# Designing a Minibinder for a Rhizobium GFA Family Protein

The target was a GFA family protein from Rhizobium, possibly a single domain of it. Its binding site combined strand residues, several of them hydrophobic, with neighboring loops and the C-terminal tail.

Target sequence: MDDKSENSATRRLRGGCMCGAMTYEVADRFLYAINCHCSKCRRTTGSAFKPIAGVAPEDFSITTGKHRLFRHGDPDGIHDLHCQTCGALVYSWIAENGTVKVHVPMGTLIDPPSMKPSMHIFVASKAPWYEILDDLPQFDGFPT

The starting design was a 66-residue minibinder that met this site with two helices and its N-terminal loop.

Starting sequence: QIKFTEQQLNFYIDMQAYQMVEEIREERKKDKKKGKLSNKELYAMYLEARAYIEEDMRKKGLVKPQ

Structure prediction before any mutation:
């Protein structure tokens, strides 16, 4: 009598890189979503900011191309996973203080998430050519 | 003074708890007689910090009602 599909409100979102060699699936129950303006986020994406959705690792899985990832950063800590073929940043592994989270760059989601970014962080490093036009709270670094 | 939604609160608490645990870890490094904290110990400290910060924020009325 268990029917998981009828009792589960959590839908699965598809995402992936630019070329399709690397795809993932993630549960639509992100822990948070934020816009990060730090210099690392700007440089690794080539964008004015990185819209990041944080999720528990058990809610995220690679569906295609697991062996075609390029890793940049600390293998035992925080590192970025790029598609080896097209270079797109697909997700980040955040291992800190005995916990692990996956950060999904929201631009790689194919299916729209229910959660939207709720704040801007590291605005002290904001690109000088970009203007924030929304009403979200802004913090120079992490929220204080 | 900003009042946080539950999503904003969750991110704020996470970052503050991380910062508190990092400060303890850095202070512990200064004492060469003490060993490294295990991942289990770090996680326990993180959970305690989260609970403390959440209680404090709610008592101060810094969280929007649902």
């Amino acid at each position: 009598m268990d029917d998981k599909s009828e009792n589960s409100a959590t839908r699965r979102l598809r995402g992936g890189c630019m070329c399709g060699a690397m795809t993932y699936e993630v549960a639509d129950r992100f822990l948070y979503a934020i816009n990060c303006h730090c210099s690392k986020c700007r440089r690794t994406t080539g964008s004015a900011f990185k819209p990041i959705a944080g999720v528990a690792p058990e809610d995220f899985s690679i569906t295609t191309g697991k062996h075609r990832l390029f890793r940049h950063g600390d293998p035992d800590g925080i590192h970025d996973l790029h598609c080896q073929t097209c270079g797109a940043l697909v997700y980040s592994w955040i291992a800190e203080n005995g916990t692990v989270k996956v950060h999904v760059p929201m631009g790689t989601l194919i299916d729209p998430p229910s959660m939207k970014p709720s704040m801007h962080i590291f605005v002290a490093s904001k690109a000088p050519w970009y203007e924030i036009l929304d009403d979200l709270p802004q913090f120079d670094g992490f929220p204080t | 003074q900003i009042k946080f939604t539950e999503q904003q609160l969750n991110f704020y608490i996470d970052m503050q708890a991380y910062q508190m645990v990092e400060e303890i870890r850095e202070e512990r490094k200064k004492d060469k007689k003490k060993g490294k904290l295990s991942n289990k110990e770090l996680y326990a400290m993180y959970l305690e910090a989260r609970a403390y910060i959440e209680e404090d924020m709610r008592k101060k009325g810094l969280v929007k009602p649902q």

All structures here were predicted, and every binding outcome was computed from their interfaces rather than measured. Each variant was made from the running best, initially the starting design, and compared with it. Substitutions always refer to the binder.

## 1. Gln7Met, Asp14Ser and Tyr18Phe

All three sites lay in helix 1. Gln7 packed against target Tyr32 and Met115 and hydrogen-bonded to Ser118 and the backbones of Ala33 and Lys116. Asp14 formed a salt bridge with target Lys101, while Tyr18 rested on target Glu96 and Asn97.

Together, the substitutions were predicted to diminish binding, and no reliable pose emerged. Each removed a polar group, so lost polar interactions were a plausible cause, though no single change could be blamed.

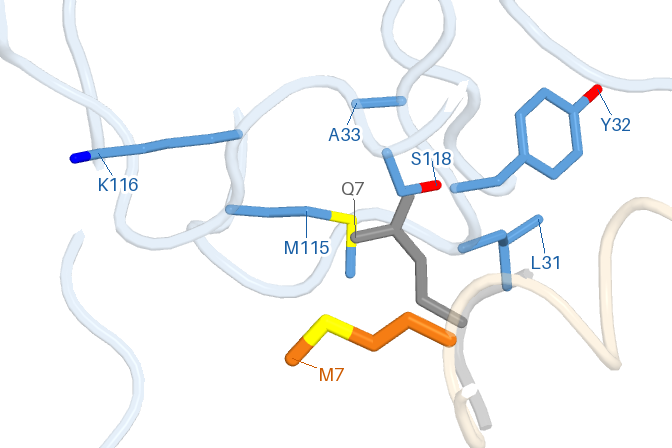
Gln7Met, laid onto the earlier design's pose near target Tyr32, Ala33, Lys116 and Ser118, with the old side chain gray, the new one orange and target residues blue. Dashes in these pictures mark polar contacts in a single prediction; only those that persist from model to model count as bonds in the text.

## 2. Gln8Leu and Tyr12Ser

In helix 1, Gln8 hydrogen-bonded to the backbone of target Ser118 and lay against Ser118 and Met119. Tyr12 covered target Pro143 and Thr144.

The result was a predicted loss, with the binder's placement uncertain. Leucine lacks a hydrogen-bonding side chain and serine offers little packing surface; either might have mattered.

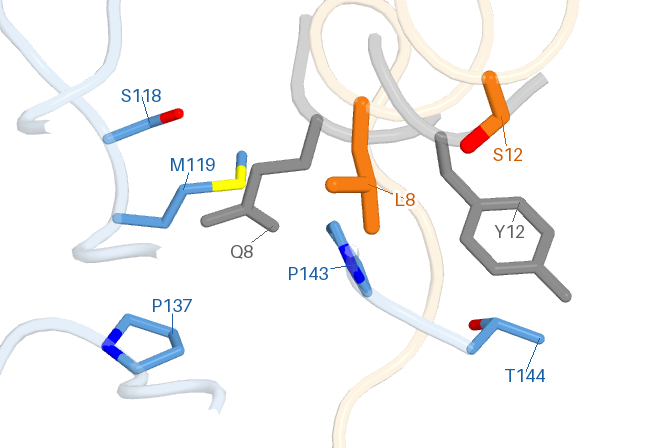
Gln8Leu and Tyr12Ser with target Ser118, Met119, Pro143 and Thr144.

## 3. Met15Val, Lys33Gly and Leu42Gln

Met15 in helix 1 touched target Phe142, and Leu42 in helix 2 touched target Asn97. Lys33, in a loop, had no lasting target contact.

This combination was predicted to boost binding greatly and became the running best. Val15 and Gln42 kept the same partners, Gly33 stayed out of the interface, and binder Ile2 gained contact with target Pro137. Glutamine may have suited polar Asn97 better than leucine, but the contacts did not explain so large a gain or single out its source.

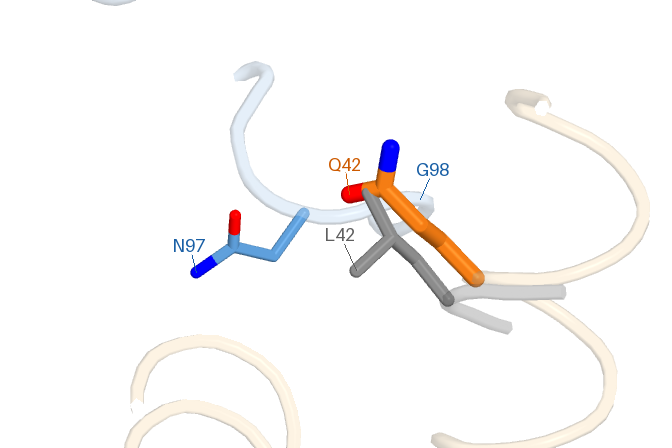
Leu42Gln beside target Asn97 and Gly98.

## 4. Gln7Ser and Val21Thr

Gln7 held its hydrogen-bond network with target Ala33, Lys116 and Ser118, while Val21, farther along helix 1, leaned on target Asn97.

A large predicted loss followed, and the complex could not be modelled with confidence. Serine was probably too short to span glutamine's partners, although Thr21 may also have contributed.

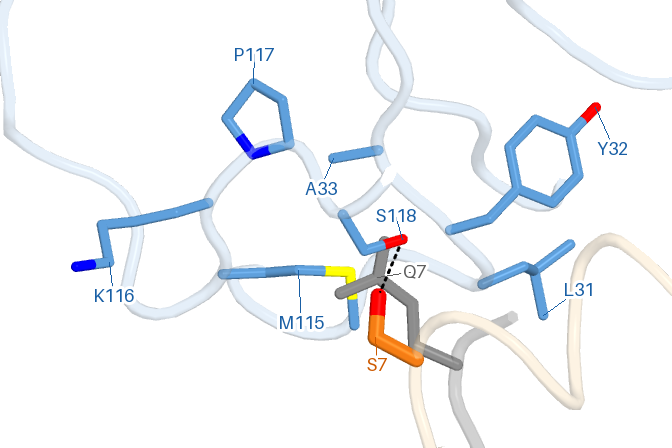
Gln7Ser among target Tyr32, Ala33, Met115, Lys116 and Ser118.

## 5. Tyr46Phe

In the running best, Tyr46 of helix 2 packed against target Thr99 and hydrogen-bonded to target Lys101.

Removing its hydroxyl was predicted to diminish binding. Phe46 still met Thr99, but the Lys101 bond disappeared, as did binder Ile2's contact with target Pro137. The hydroxyl therefore seemed useful here.

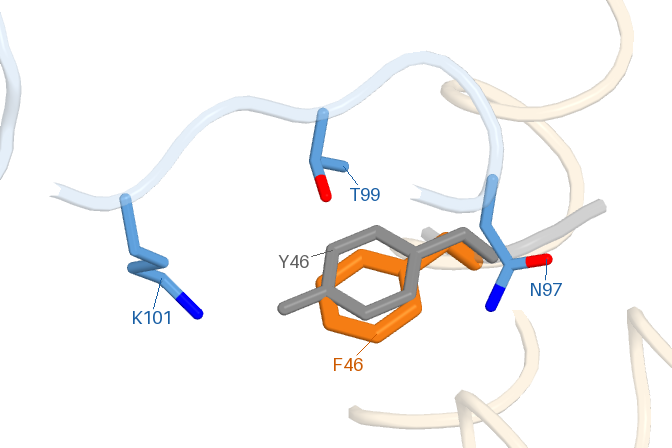
Tyr46Phe near target Thr99 and Lys101.

## 6. Phe4Tyr and Leu62Arg

Both positions lay in loops. Phe4 by now only grazed target Phe139 and Pro143, and Leu62 had no consistent partner.

The pair gave a predicted gain and was carried forward. Tyr4 settled against Phe139, and both Tyr4 and Arg62 hydrogen-bonded to the backbone of target Thr144. These added donors likely secured the target's tail, though their contributions could not be separated.

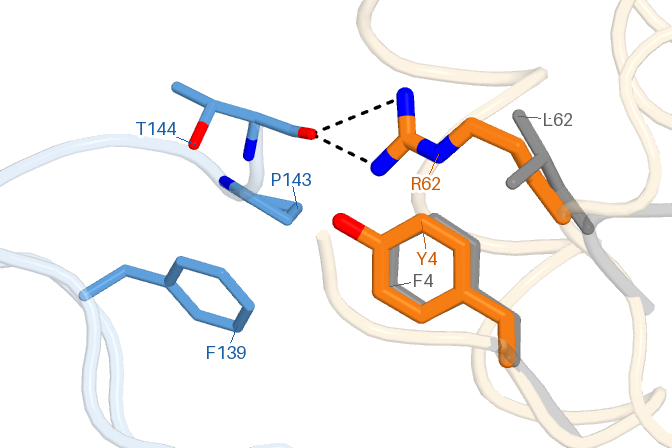
Phe4Tyr and Leu62Arg with target Phe139, Pro143 and Thr144.

## 7. Phe11Met

Phe11 in helix 1 occupied a hydrophobic patch formed by target Tyr32, Ile34, Met119, Ile121, Phe142 and Pro143.

Methionine brought a predicted loss. It reached Tyr32, Ile34 and Met119 but gave up the rest, suggesting that a narrow, flexible chain could not fill the space as a broad ring did.

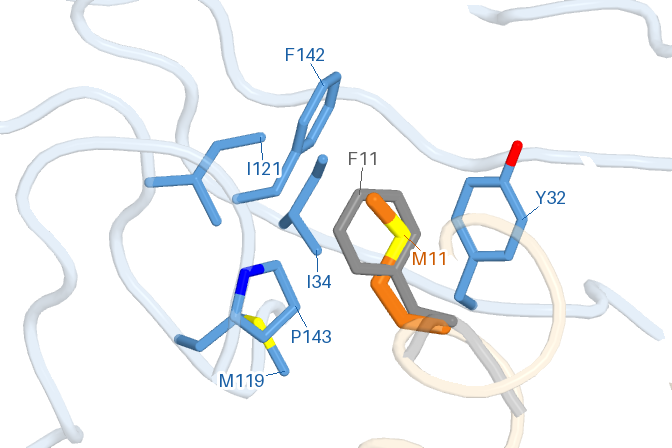
Phe11Met amid target Tyr32, Ile34, Met119, Ile121, Phe142 and Pro143.

## 8. Gln8Asn

This substitution shortened the amide side chain that touched target Ser118 and Met119 and bonded to the Ser118 backbone.

It was predicted to diminish binding. Asn8 kept those contacts and added a hydrogen bond to the Ser118 side chain. However, binder Gln7 shifted onto Ser118, losing target Tyr32 and its bond to Ala33. The shorter reach apparently gained a local bond at its neighbor's expense.

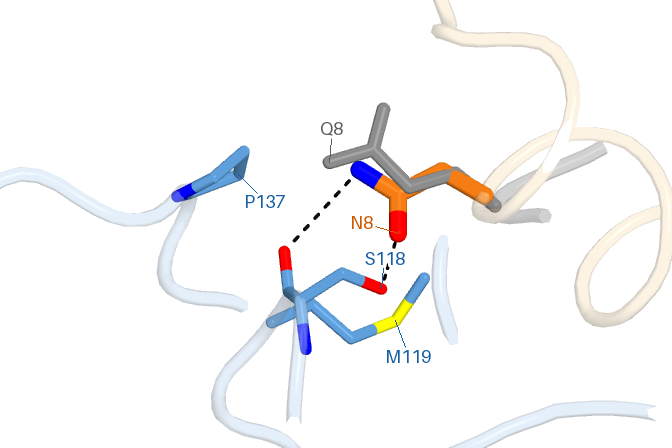
Gln8Asn beside target Ser118 and Met119.

## 9. Tyr18Asn

Tyr18 lay against target Glu96 and Asn97, hydrogen-bonding to Glu96 and, through a backbone interaction, to Asn97.

Asparagine was predicted to boost binding, and this variant became the running best. Asn18 lost the Glu96 bond but still touched that residue, kept the backbone interaction and added another hydrogen bond to Asn97. A compact amide probably matched this polar turn better than a bulky ring.

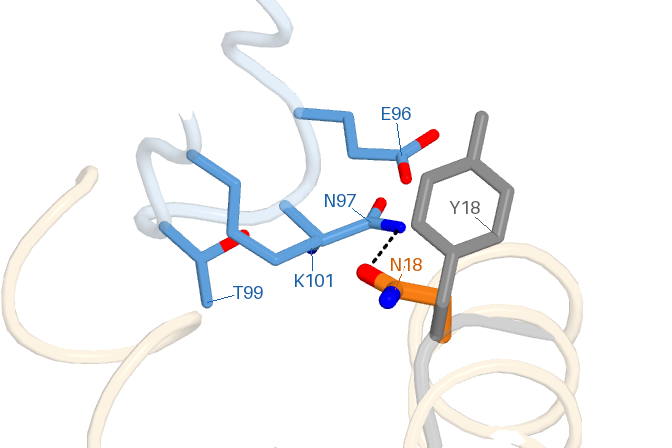
Tyr18Asn near target Glu96 and Asn97.

## 10. Gln8Ala, Phe11Leu and Arg62Ala

Gln8 bonded to target Ser118, Phe11 filled the hydrophobic patch, and Arg62 held the backbone of target Thr144.

The predicted loss was large, and no dependable pose remained. Removing hydrogen bonds while shrinking the central hydrophobic residue may have weakened several anchors at once.

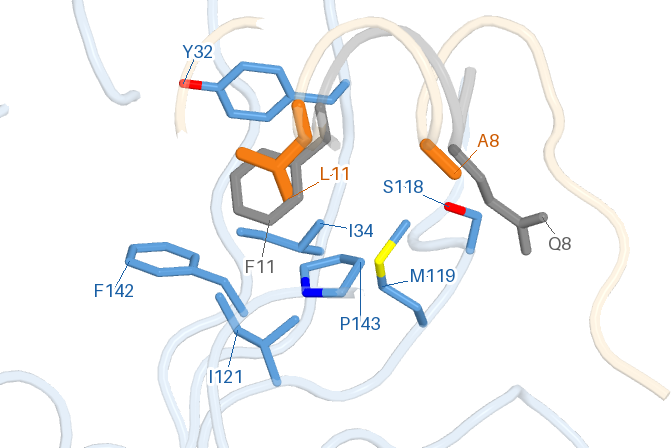
Phe11Leu and Gln8Ala with target Tyr32, Ile34, Ser118, Met119 and Phe142.

## 11. Tyr43Lys

Tyr43 in helix 2 lay across target Gly98 and Thr99.

Predicted binding was essentially unchanged, so the running best stood. Lys43 kept both contacts and added a backbone-to-backbone hydrogen bond with target Asn97. Its long aliphatic stem may have stood in for the ring.

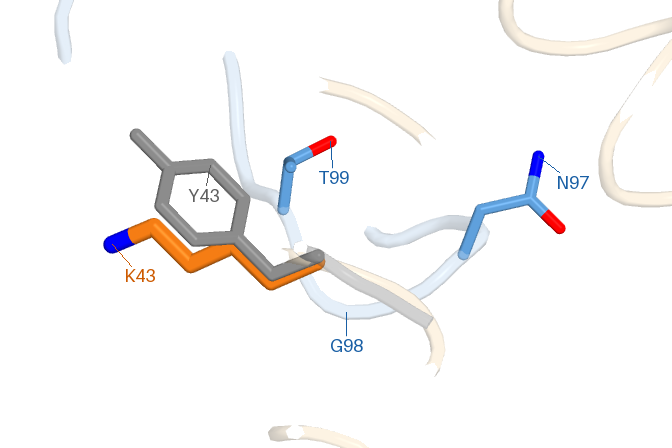
Tyr43Lys against target Asn97, Gly98 and Thr99.

## 12. Tyr4Lys and Tyr12Glu

Tyr4 packed on target Phe139 and bonded to the Thr144 backbone, while Tyr12 rested on target Pro143 and Thr144.

These charged replacements were predicted to diminish binding sharply. Lys4 found no stable partner, and Glu12 retained only Pro143. Binder Ile2 also left target Phe139, Arg62 lost its bond to Thr144, and Asp14 no longer packed against target Lys101. Losing both rings probably loosened the hold on the target's tail.

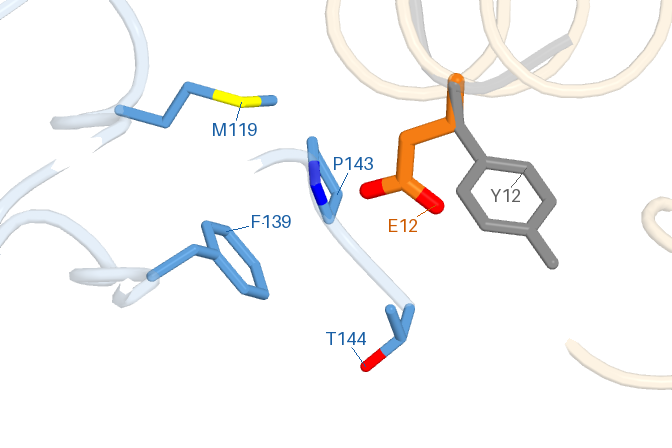
Tyr12Glu near target Phe139, Pro143 and Thr144.

## 13. Tyr12Trp

Here a larger aromatic replaced the tyrosine covering target Pro143 and Thr144.

The outcome was a predicted loss. Trp12 kept both contacts and even hydrogen-bonded to the Pro143 backbone, so the contacts did not explain the result.

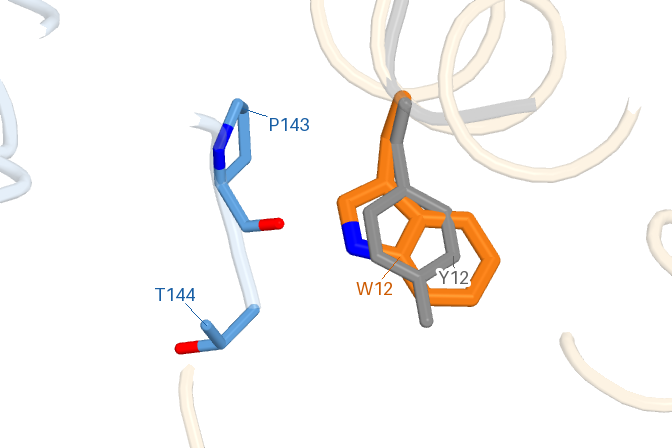
Tyr12Trp against target Pro143 and Thr144.

## 14. Gln42Glu

Gln42, which touched target Asn97, was exchanged for its acidic counterpart.

Predicted binding stayed about level, and the substitution was not kept. Glu42 preserved the contact, while binder Glu22 came near the like-charged target Glu96. Position 42 seemed to tolerate either amide or acid.

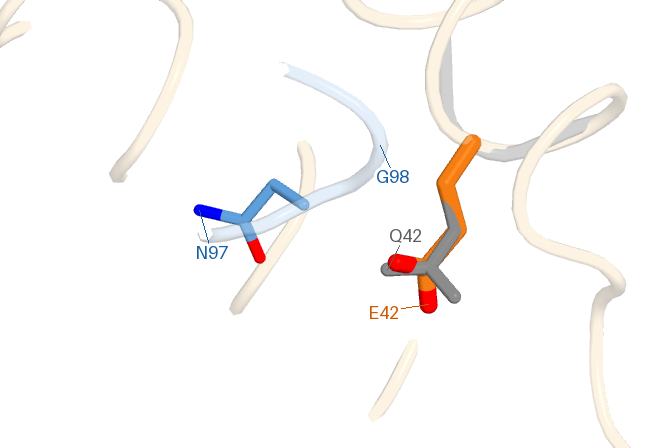
Gln42Glu beside target Asn97 and Gly98.

## 15. Tyr4Leu and Tyr43Val

Tyr4 engaged target Phe139 and Thr144, and Tyr43 covered target Gly98 and Thr99.

The two aliphatic replacements were predicted to diminish binding. Val43 retained its partners, whereas Leu4 made no sustained contact. Position 4 was thus the likelier cause, though it was not changed alone.

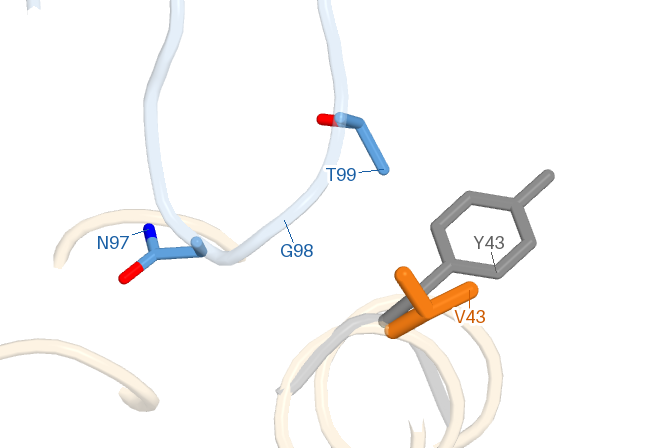
Tyr43Val near target Gly98 and Thr99.

## 16. Arg25Thr

Arg25 in helix 1 hydrogen-bonded to target Asn97.

Threonine made little predicted difference and was not adopted. Thr25 had no regular target contact, suggesting that the arginine's bond contributed little.

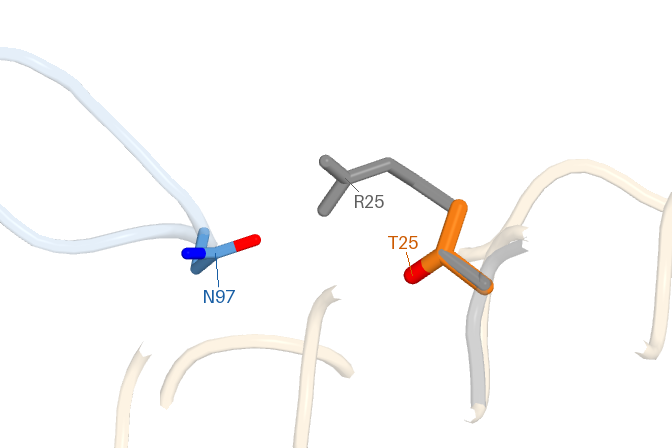
Arg25Thr near target Asn97.

## What the predictions favor at this site

The overall best was variant 9, which carried Phe4Tyr, Met15Val, Tyr18Asn, Lys33Gly, Leu42Gln and Leu62Arg. It had a confidently modelled interface and a large predicted gain over the start.

Final sequence: QIKYTEQQLNFYIDVQANQMVEEIREERKKDKGKGKLSNKEQYAMYLEARAYIEEDMRKKGRVKPQ

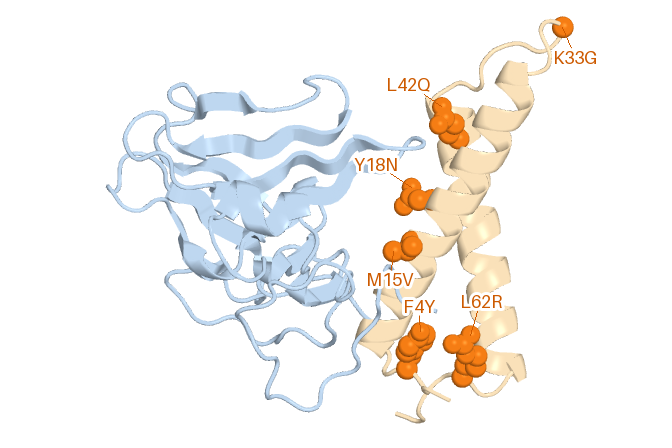
The final complex, with the target pale blue, the binder pale orange and side chains differing from the start as orange spheres.

The predictions favored an interface centered on helix 1, with phenylalanine at binder position 11 filling the hydrophobic patch and full-length glutamines at 7 and 8 reaching the target backbone. Binder Asp14 paired with target Lys101, though it was never tested alone. The target's tail was best served by binder Tyr4, Tyr12 and Arg62, with Val15 against target Phe142. Around the target's Glu96 to Thr99 turn, the predictions preferred a small amide at binder position 18 and tyrosine over phenylalanine at 46, while 25, 42 and 43 tolerated the changes tested singly.

The changes to avoid were shortening the glutamines, replacing the ring at 11, enlarging Tyr12 and trading the tail-facing tyrosines for charged or smaller residues. An extra hydrogen bond alone did not ensure a predicted gain, particularly when neighboring contacts were lost.